The target is a DUF1492 domain-containing protein from Oscillospiraceae.

Target sequence: MTEENRAKVRWLSRYQRLGQRVDERFEELAAWRSRATRMGPRLTDGPRALREGSRIEEAVERIIDIEGEIAREIDEMAAARGEIRAAVAGVEDDTLALLLEKRYLAAKTWEEIAGEMGYSTMQVWRLHQKGLGSLPRGAERGFE

Starting nanobody, numbered sequentially along its chain: EVQLVESGGGLVQAGGSLRLSCVASGIDISGRATAWYRQPPGNERDWVATIRDDVTIYADSVKGRFTVSRDNAKNTLYLQMNSLEPEDTATYYCWDIKSDIWGQGTLVTVSS

Backbone model:
């Protein structure tokens, strides 16, 4: 696989990659919220109150950061989907466009694609390389 | 076919409340990441809230006023909107992130 095609695969795969990060952030958020719930108000006054306040502030800051990351990644997913769909729509060959849609928009495995389209593993590989080469210039790129 | 249909929008006075519904068909929304967005007149869509499993997150502008919930038996997502302000006027959309399906939207107008 050429370096150009590898870059195109990375670009086409960012929706799925963002989705995995969002899932991980939701799990992390749940964990931090659970920890913060157990950091309730202090029953004693004194030097420990200042240290405990700092721990609570750190947990709240972490929760806010995670929430912000989820929001940004969700917005990026919405934008990325439209960009990927537009790039695939620019592929003139219907068979190549369908293969790219199944892989990068419907998130199907190569085995599922082969079965659904009636191709061997080798044919799917060849069509994939050809589909990547058929992507419109300038539709790609622009990340990392 | 996967479809999301929003309802419950309307005209409400500032300080009032509305509950929006998003009924899903073709998918089971339990456990899925589902979001509410809104588009104020003449502006871009803004993120409002997201729910996945029992975990919710909200935009700062709606925290404490809006609550997302889900009724799995009815396959329906809700947005409870309290203490509404004129700035909340928008068309509200639900979005199933994994399937990339958006509803057609429901208009909420908040009068002063």
């Amino acid at each position: 696989m050429t370096e150009e095609n590898r870059a195109k695969v990375r670009w086409l795969s960012r929706y799925q990659r963002l989705g995995q990060r969002v899932d991980e952030r939701f799990e992390e958020l749940a964990a931090w919220r659970s920890r913060a719930t157990r950091m309730g108000p202090r029953l004693t006054d004194g030097p420990r109150a200042l240290r405990e306040g700092s721990r609570i502030e750190e947990a709240v800051e972490r929760i806010i950061d995670i929430e912000g990351e989820i929001a940004r990644e969700i917005d990026e997913m919405a934008a990325a989907r439209g960009e990927i769909r537009a790039a695939v729509a620019g592929v003139e060959d219907d068979t190549l466009a369908l293969l790219l849609e199944k892989r990068y928009l419907a998130a199907k495995t190569w085995e599922e694609i082969a079965g659904e389209m009636g191709y061997s593993t080798m044919q799917v590989w060849r069509l994939h390389q050809k589909g990547l080469g058929s992507l419109p210039r300038g539709a790609e790129r622009g990340f990392e | 076919e996967v479809q999301l249909v929003e309802s419950g929008g309307g005209l409400v006075q500032a300080g009032g409340s509305l509950r929006l519904s998003c009924v899903a068909s073709g998918i089971d929304i339990s456990g899925r990441a589902t979001a509410w967005y809104r588009q104020p007149p003449g502006n871009e869509r803004d993120w409002v809230a997201t729910i996945r499993d029992d975990v919710t997150i909200y935009a700062d502008s709606v925290k404490g006023r809006f609550t997302v919930s889900r009724d799995n038996a009815k396959n329906t997502l809700y947005l409870q909107m309290n203490s509404l302000e004129p700035e909340d006027t928008a068309t509200y959309y639900c979005w199933d992130i994994k399937s990339d399906i958006w509803g057609q939207g429901t208009l909420v107008t908040v009068s002063s």

All structures and binding changes here are computed rather than measured, and reflect how a predictive model judges each variant's interface.

What happens when the nanobody takes R52P, I57L and D100V together?

Predicted binding is greatly reduced. In the starting binder, R52 in CDR2 forms salt bridges with target D23 and E27, I57 rests against target F26, E67 and I70, and D100 in CDR3 pairs with target R81 and R85. The variant cannot be placed reliably, so its contacts are unknown. Losing both charges may contribute, but no mutation is isolated.

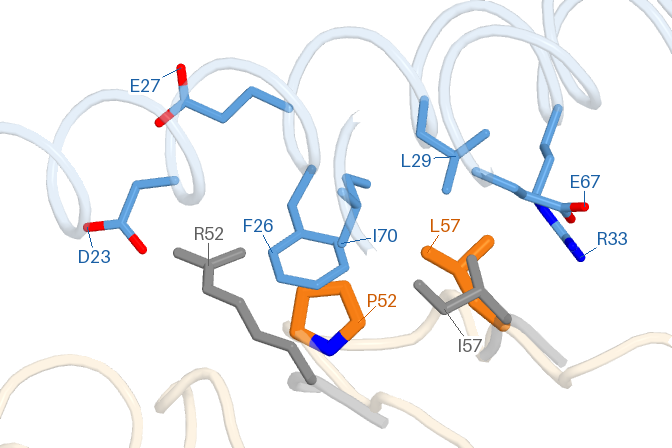
I57L and R52P near target D23, F26, E27 and I70, with old side chains gray, new ones orange and target residues blue. These views use one predicted model apiece and draw its polar contacts as dashes; the description keeps to bonds found in a majority of the models.

What does R52K do alone?

The modelled interface improves, and this variant becomes the baseline. Lysine still lies against target D23 and F26, although arginine's salt bridges to D23 and E27 are gone. Those bridges appear dispensable, but the contacts do not explain the gain.

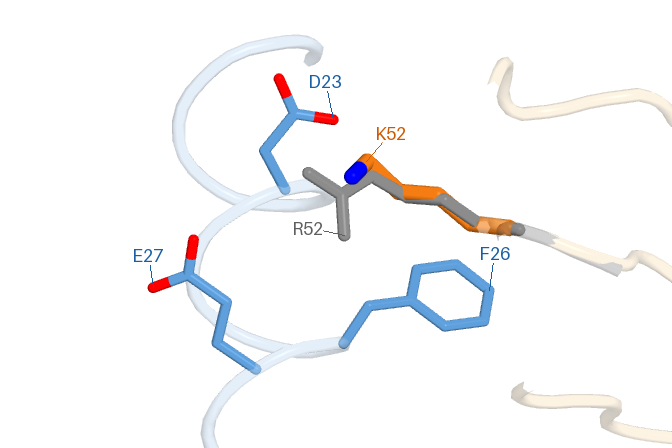
R52K beside target D23, F26 and E27.

How do I57F and D100I fare?

They are expected to hurt badly, and the baseline stays. No dependable binding pose emerges. A phenyl ring may fit poorly where I57 meets target F26, E67 and I70, while isoleucine at 100 cannot replace the salt bridge to target R81.

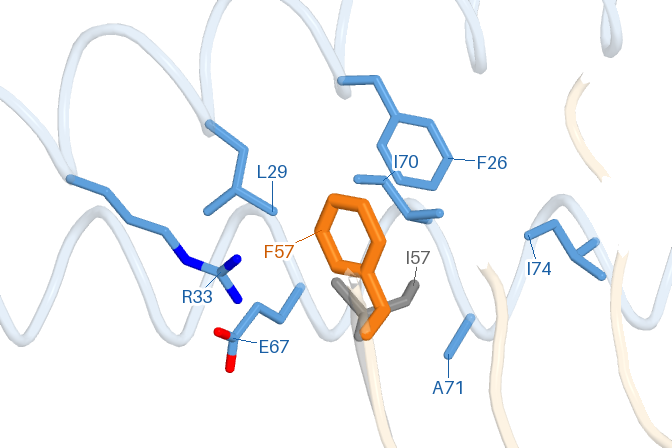
I57F, overlaid on the earlier pose, near target F26, E67 and I70.

What about I57M, K98V and D100Y?

This combination is computed to be highly unfavorable, and its position on the target is uncertain. Binder K98 only grazes target Y15 in the baseline, so altered packing at 57 and the missing charge at 100 seem likelier causes, though this step cannot separate them.

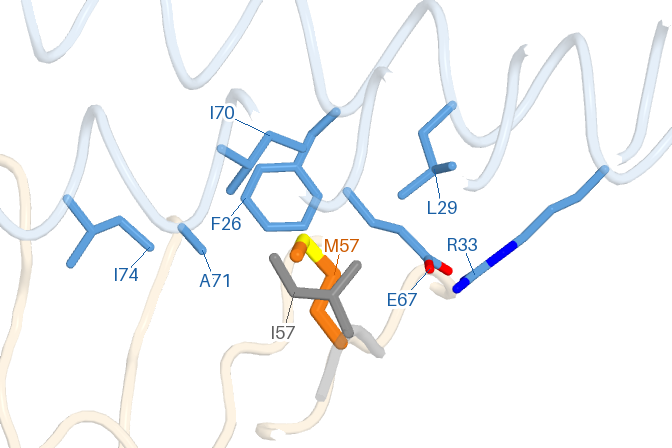
I57M among target F26, E67, I70 and I74.

What comes of pairing I57K with K98S?

The modelled interface deteriorates sharply, leaving no trustworthy pose even though D100 is retained. Lysine at 57 could in principle pair with target E67, but it also brings a charge toward nonpolar F26 and I70, which may be costly. The share due to K98S is unknown.

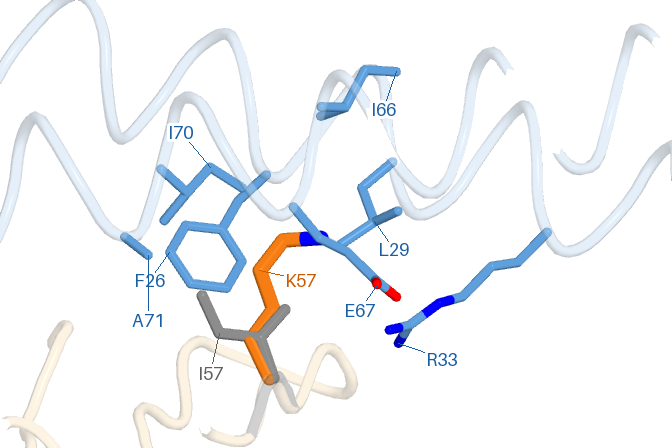
I57K, superimposed on the earlier pose, with target F26, R33, E67 and I70.

What is the effect of D100Y by itself?

Predicted binding is reduced, so aspartate stays. Tyrosine keeps contact with target R81 and reaches Y15, while binder K98 now touches target G19. The salt bridge to R81 is lost, however, suggesting that charge pairing is worth more here than added packing.

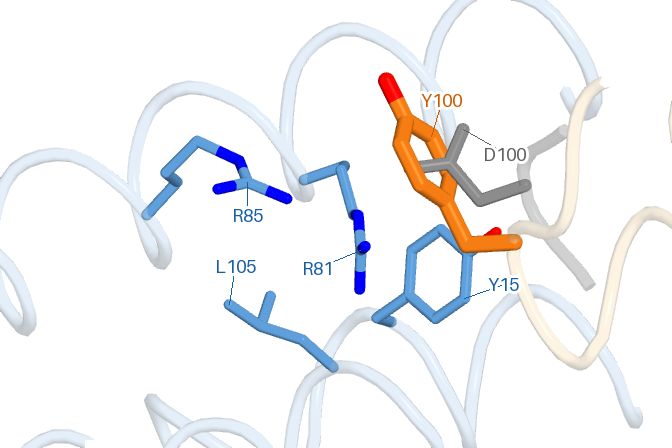
D100Y with target Y15, R81, R85 and L105.

How does the binder respond to T50L, I57Y and I97F?

Predicted binding is strongly reduced, with no reliable placement. In the baseline, binder T50 and I57 share target F26, while T50 and I97 share target I74. Enlarging all three side chains may overcrowd this patch of helical surface.

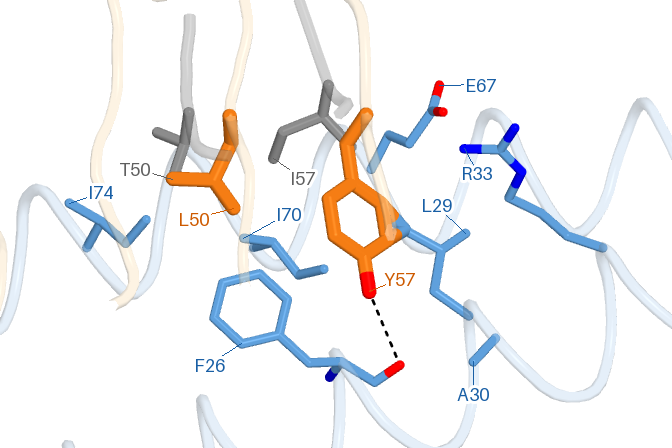
I57Y and T50L near target F26, E67, I70 and I74.

What do T34V and I97L do together?

They are computed to be favorable, and both join the baseline. Like isoleucine, L97 contacts target I74 and M77 and makes a backbone hydrogen bond to Y15. Binder W95 also gains contact with Y15. Position 34 in CDR1 has no consistent target contact before or after. Leucine's different branching may fit better, though this step alone cannot assign the credit.

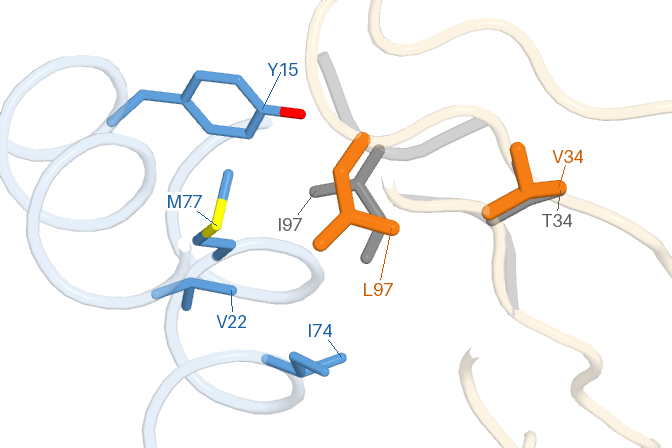
I97L and T34V, with target Y15, V22, I74 and M77.

What follows from I57E and L97W?

The modelled interface deteriorates severely, and the new contacts cannot be read with confidence. Glutamate would put a negative charge beside target E67 and nonpolar F26 and I70. Tryptophan may also be too bulky for leucine's place against target I74 and M77.

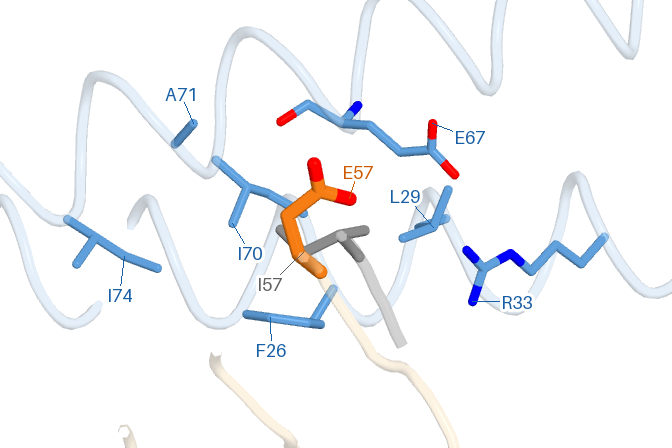
I57E beside target F26, R33, E67 and I70.

How does the single mutation L97S compare with the baseline?

It is expected to hurt. Serine preserves the backbone hydrogen bond to target Y15 but loses the packing against I74 and M77. Elsewhere, binder V55 parts from target A30, W95 parts from Y15, and D100 loses its salt bridge to R81. A nonpolar side chain at 97 thus seems to help seat the wider interface.

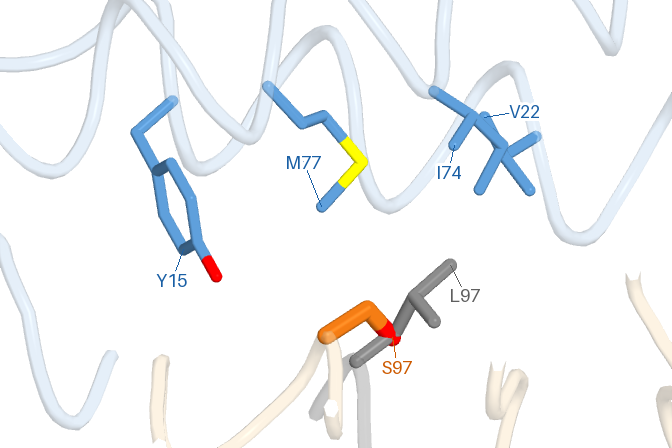
L97S with target Y15, V22, I74 and M77.

What happens with R32H, T56S and I57V?

Predicted binding is improved, and all three mutations carry forward. S56 keeps the backbone hydrogen bond to target R33, and V57 keeps isoleucine's contacts with F26, E67 and I70. Neither residue at binder position 32 engages the target steadily. New contacts appear elsewhere, as binder W47 reaches target I74, and W95 and W102 reach target R81. Smaller CDR2 side chains may let the nanobody settle closer, but their individual effects are unresolved.

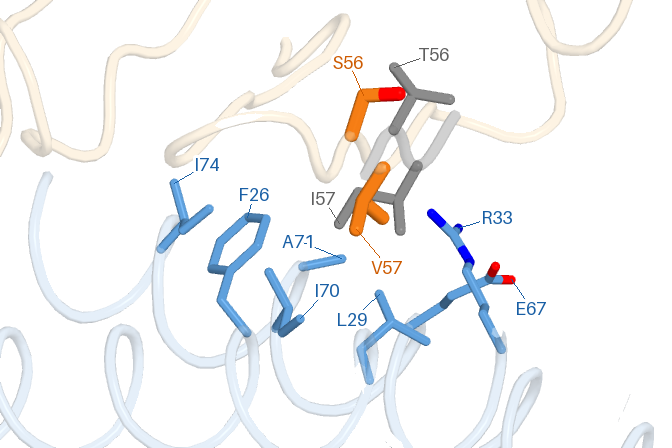
I57V and T56S near target F26, R33, E67 and I70.

What if L97I restores the original residue?

The modelled interface deteriorates, so leucine remains. Isoleucine has the same target partners, Y15, I74 and M77, but binder W47 loses contact with I74. This step isolates a preference for leucine, probably one of shape, since the two side chains are equal in size.

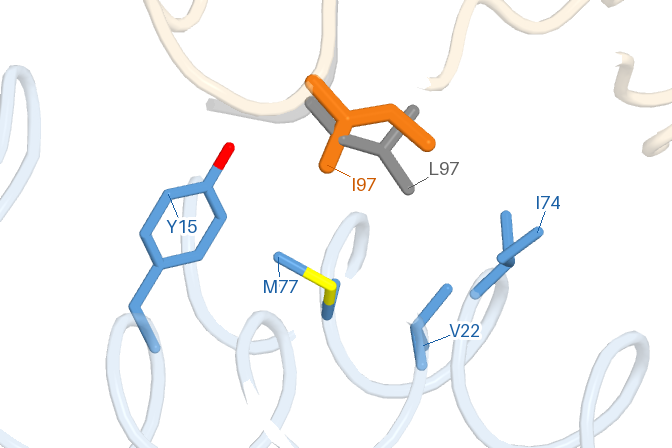
L97I next to target Y15, V22, I74 and M77.

How do S56D, V57I and L97Y work out?

They are computed to be very unfavorable. D56 adds a salt bridge to target R33, and I57 keeps valine's partners. Y97 gains a hydrogen bond to target D23 and contact with G19, but leaves I74. Binder W47 also loses I74, while W95 and W102 lose R81. The new polar bonds apparently do not repay the lost packing.

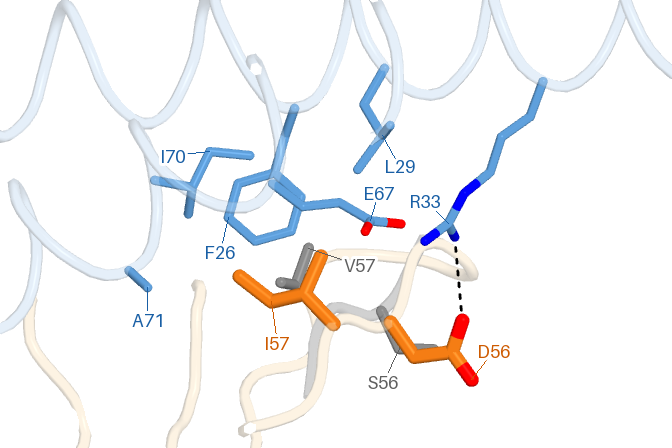
V57I and S56D with target F26, R33, E67 and I70.

What is the result of T50I, L97Y and S99L?

Predicted binding is much reduced. I50 retains target F26 and I74, and Y97 keeps leucine's partners while adding V22. L99 loses serine's faint contact with target L105 and A106. Binder K98 gains a salt bridge to target D23, but binder D46 comes close to target D75. Repulsion between these two acids may contribute, as may tyrosine's bulk.

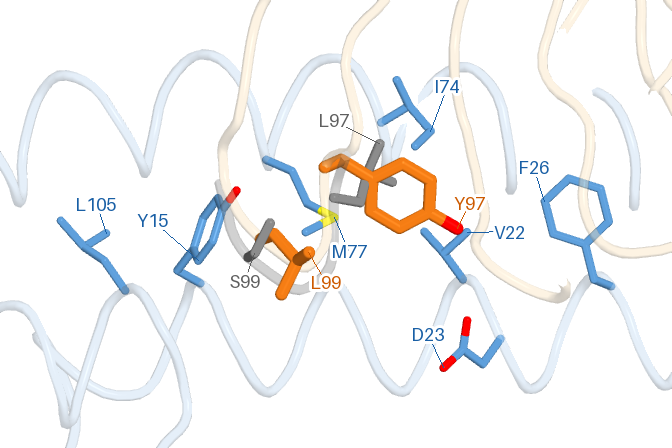
L97Y and S99L near target Y15, V22, I74, M77 and L105.

What do K52Y and D100Y bring?

The pair is expected to hurt considerably. Y52 keeps contact with target D23 and F26 and adds a hydrogen bond to E27, while binder W95 gains one to target Y15. Y100 lies against target R81, L105 and A106, but lacks aspartate's contact with Y15 and its salt bridges to R81 and R85. That charge loss is a plausible cause, as with D100Y alone, though K52Y may add to it.

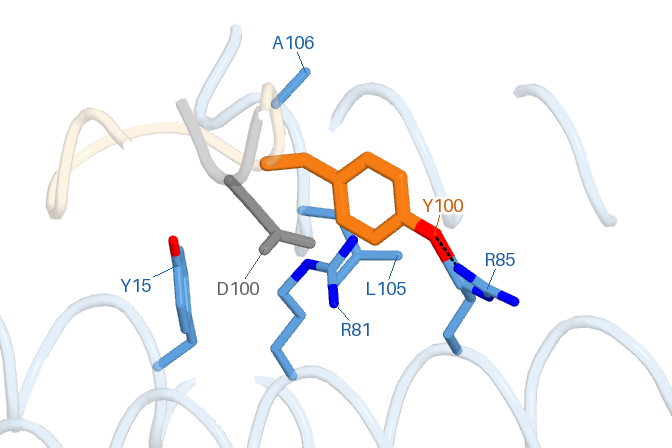
D100Y among target Y15, R81, R85, L105 and A106.

How do K52H, W95F and D100L affect the design?

The modelled interface deteriorates greatly, and no convincing pose is found. Phenylalanine offers less surface than W95, which spans target Y15, M77, A78 and R81, and leucine cannot pair with R81 or R85. Histidine's effect beside target D23 and F26 cannot be separated from these changes.

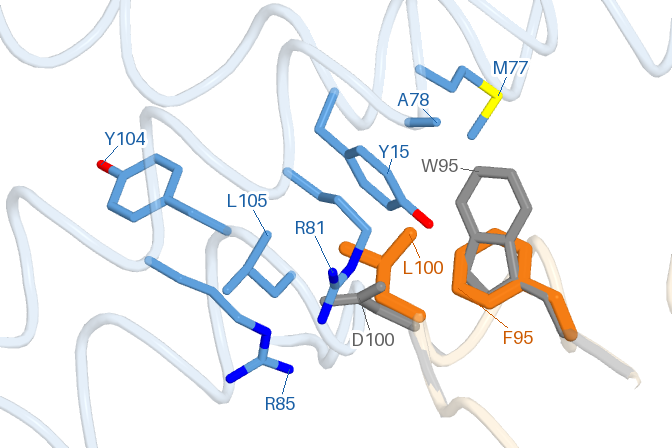
D100L and W95F, overlaid on the earlier pose, with target Y15, M77, R81 and R85.

Which design comes out best overall?

It carries R32H, T34V, R52K, T56S, I57V and I97L. Its predicted binding is greatly improved over the start, and its interface is modelled with confidence.

Final sequence: EVQLVESGGGLVQAGGSLRLSCVASGIDISGHAVAWYRQPPGNERDWVATIKDDVSVYADSVKGRFTVSRDNAKNTLYLQMNSLEPEDTATYYCWDLKSDIWGQGTLVTVSS

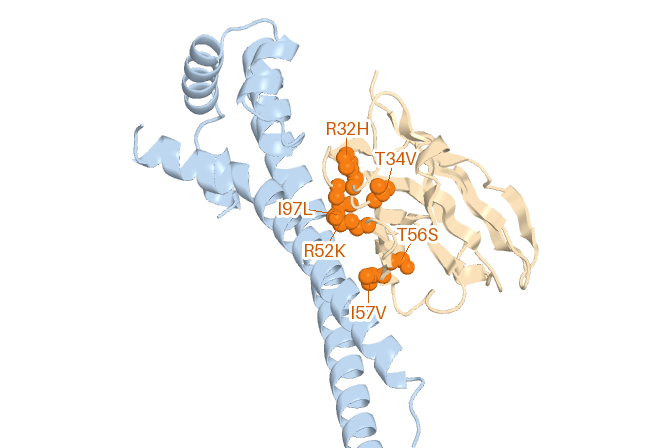
The whole final complex, with the target pale blue, the binder pale orange and the mutated side chains as orange spheres.

What does this target want from a binder?

The predictions favor compact side chains against the nonpolar helical surface formed by target F26, I70, I74 and M77. At binder position 97, leucine is preferred to isoleucine or serine. At 57, only the beta-branched valine and isoleucine appear in reliably placed designs, although every substitution there comes with other mutations. Lysine is favored over arginine at 52. Binder T50, V55, Y37, W47, W95 and W102 complete the packing, and S56 holds target R33 through a backbone hydrogen bond.

The predictions also favor a negative charge at binder position 100, facing target R81 and R85. The bonds from binder Y37 to target D75 and from K63 to E67 are present at both start and finish, but remain untested. They argue against removing the charge at 100 or the nonpolar packing at 97, and against combinations that put aromatic rings at 57 or 97. Extra hydrogen bonds or salt bridges elsewhere do not rescue predicted binding in the variants that gain them.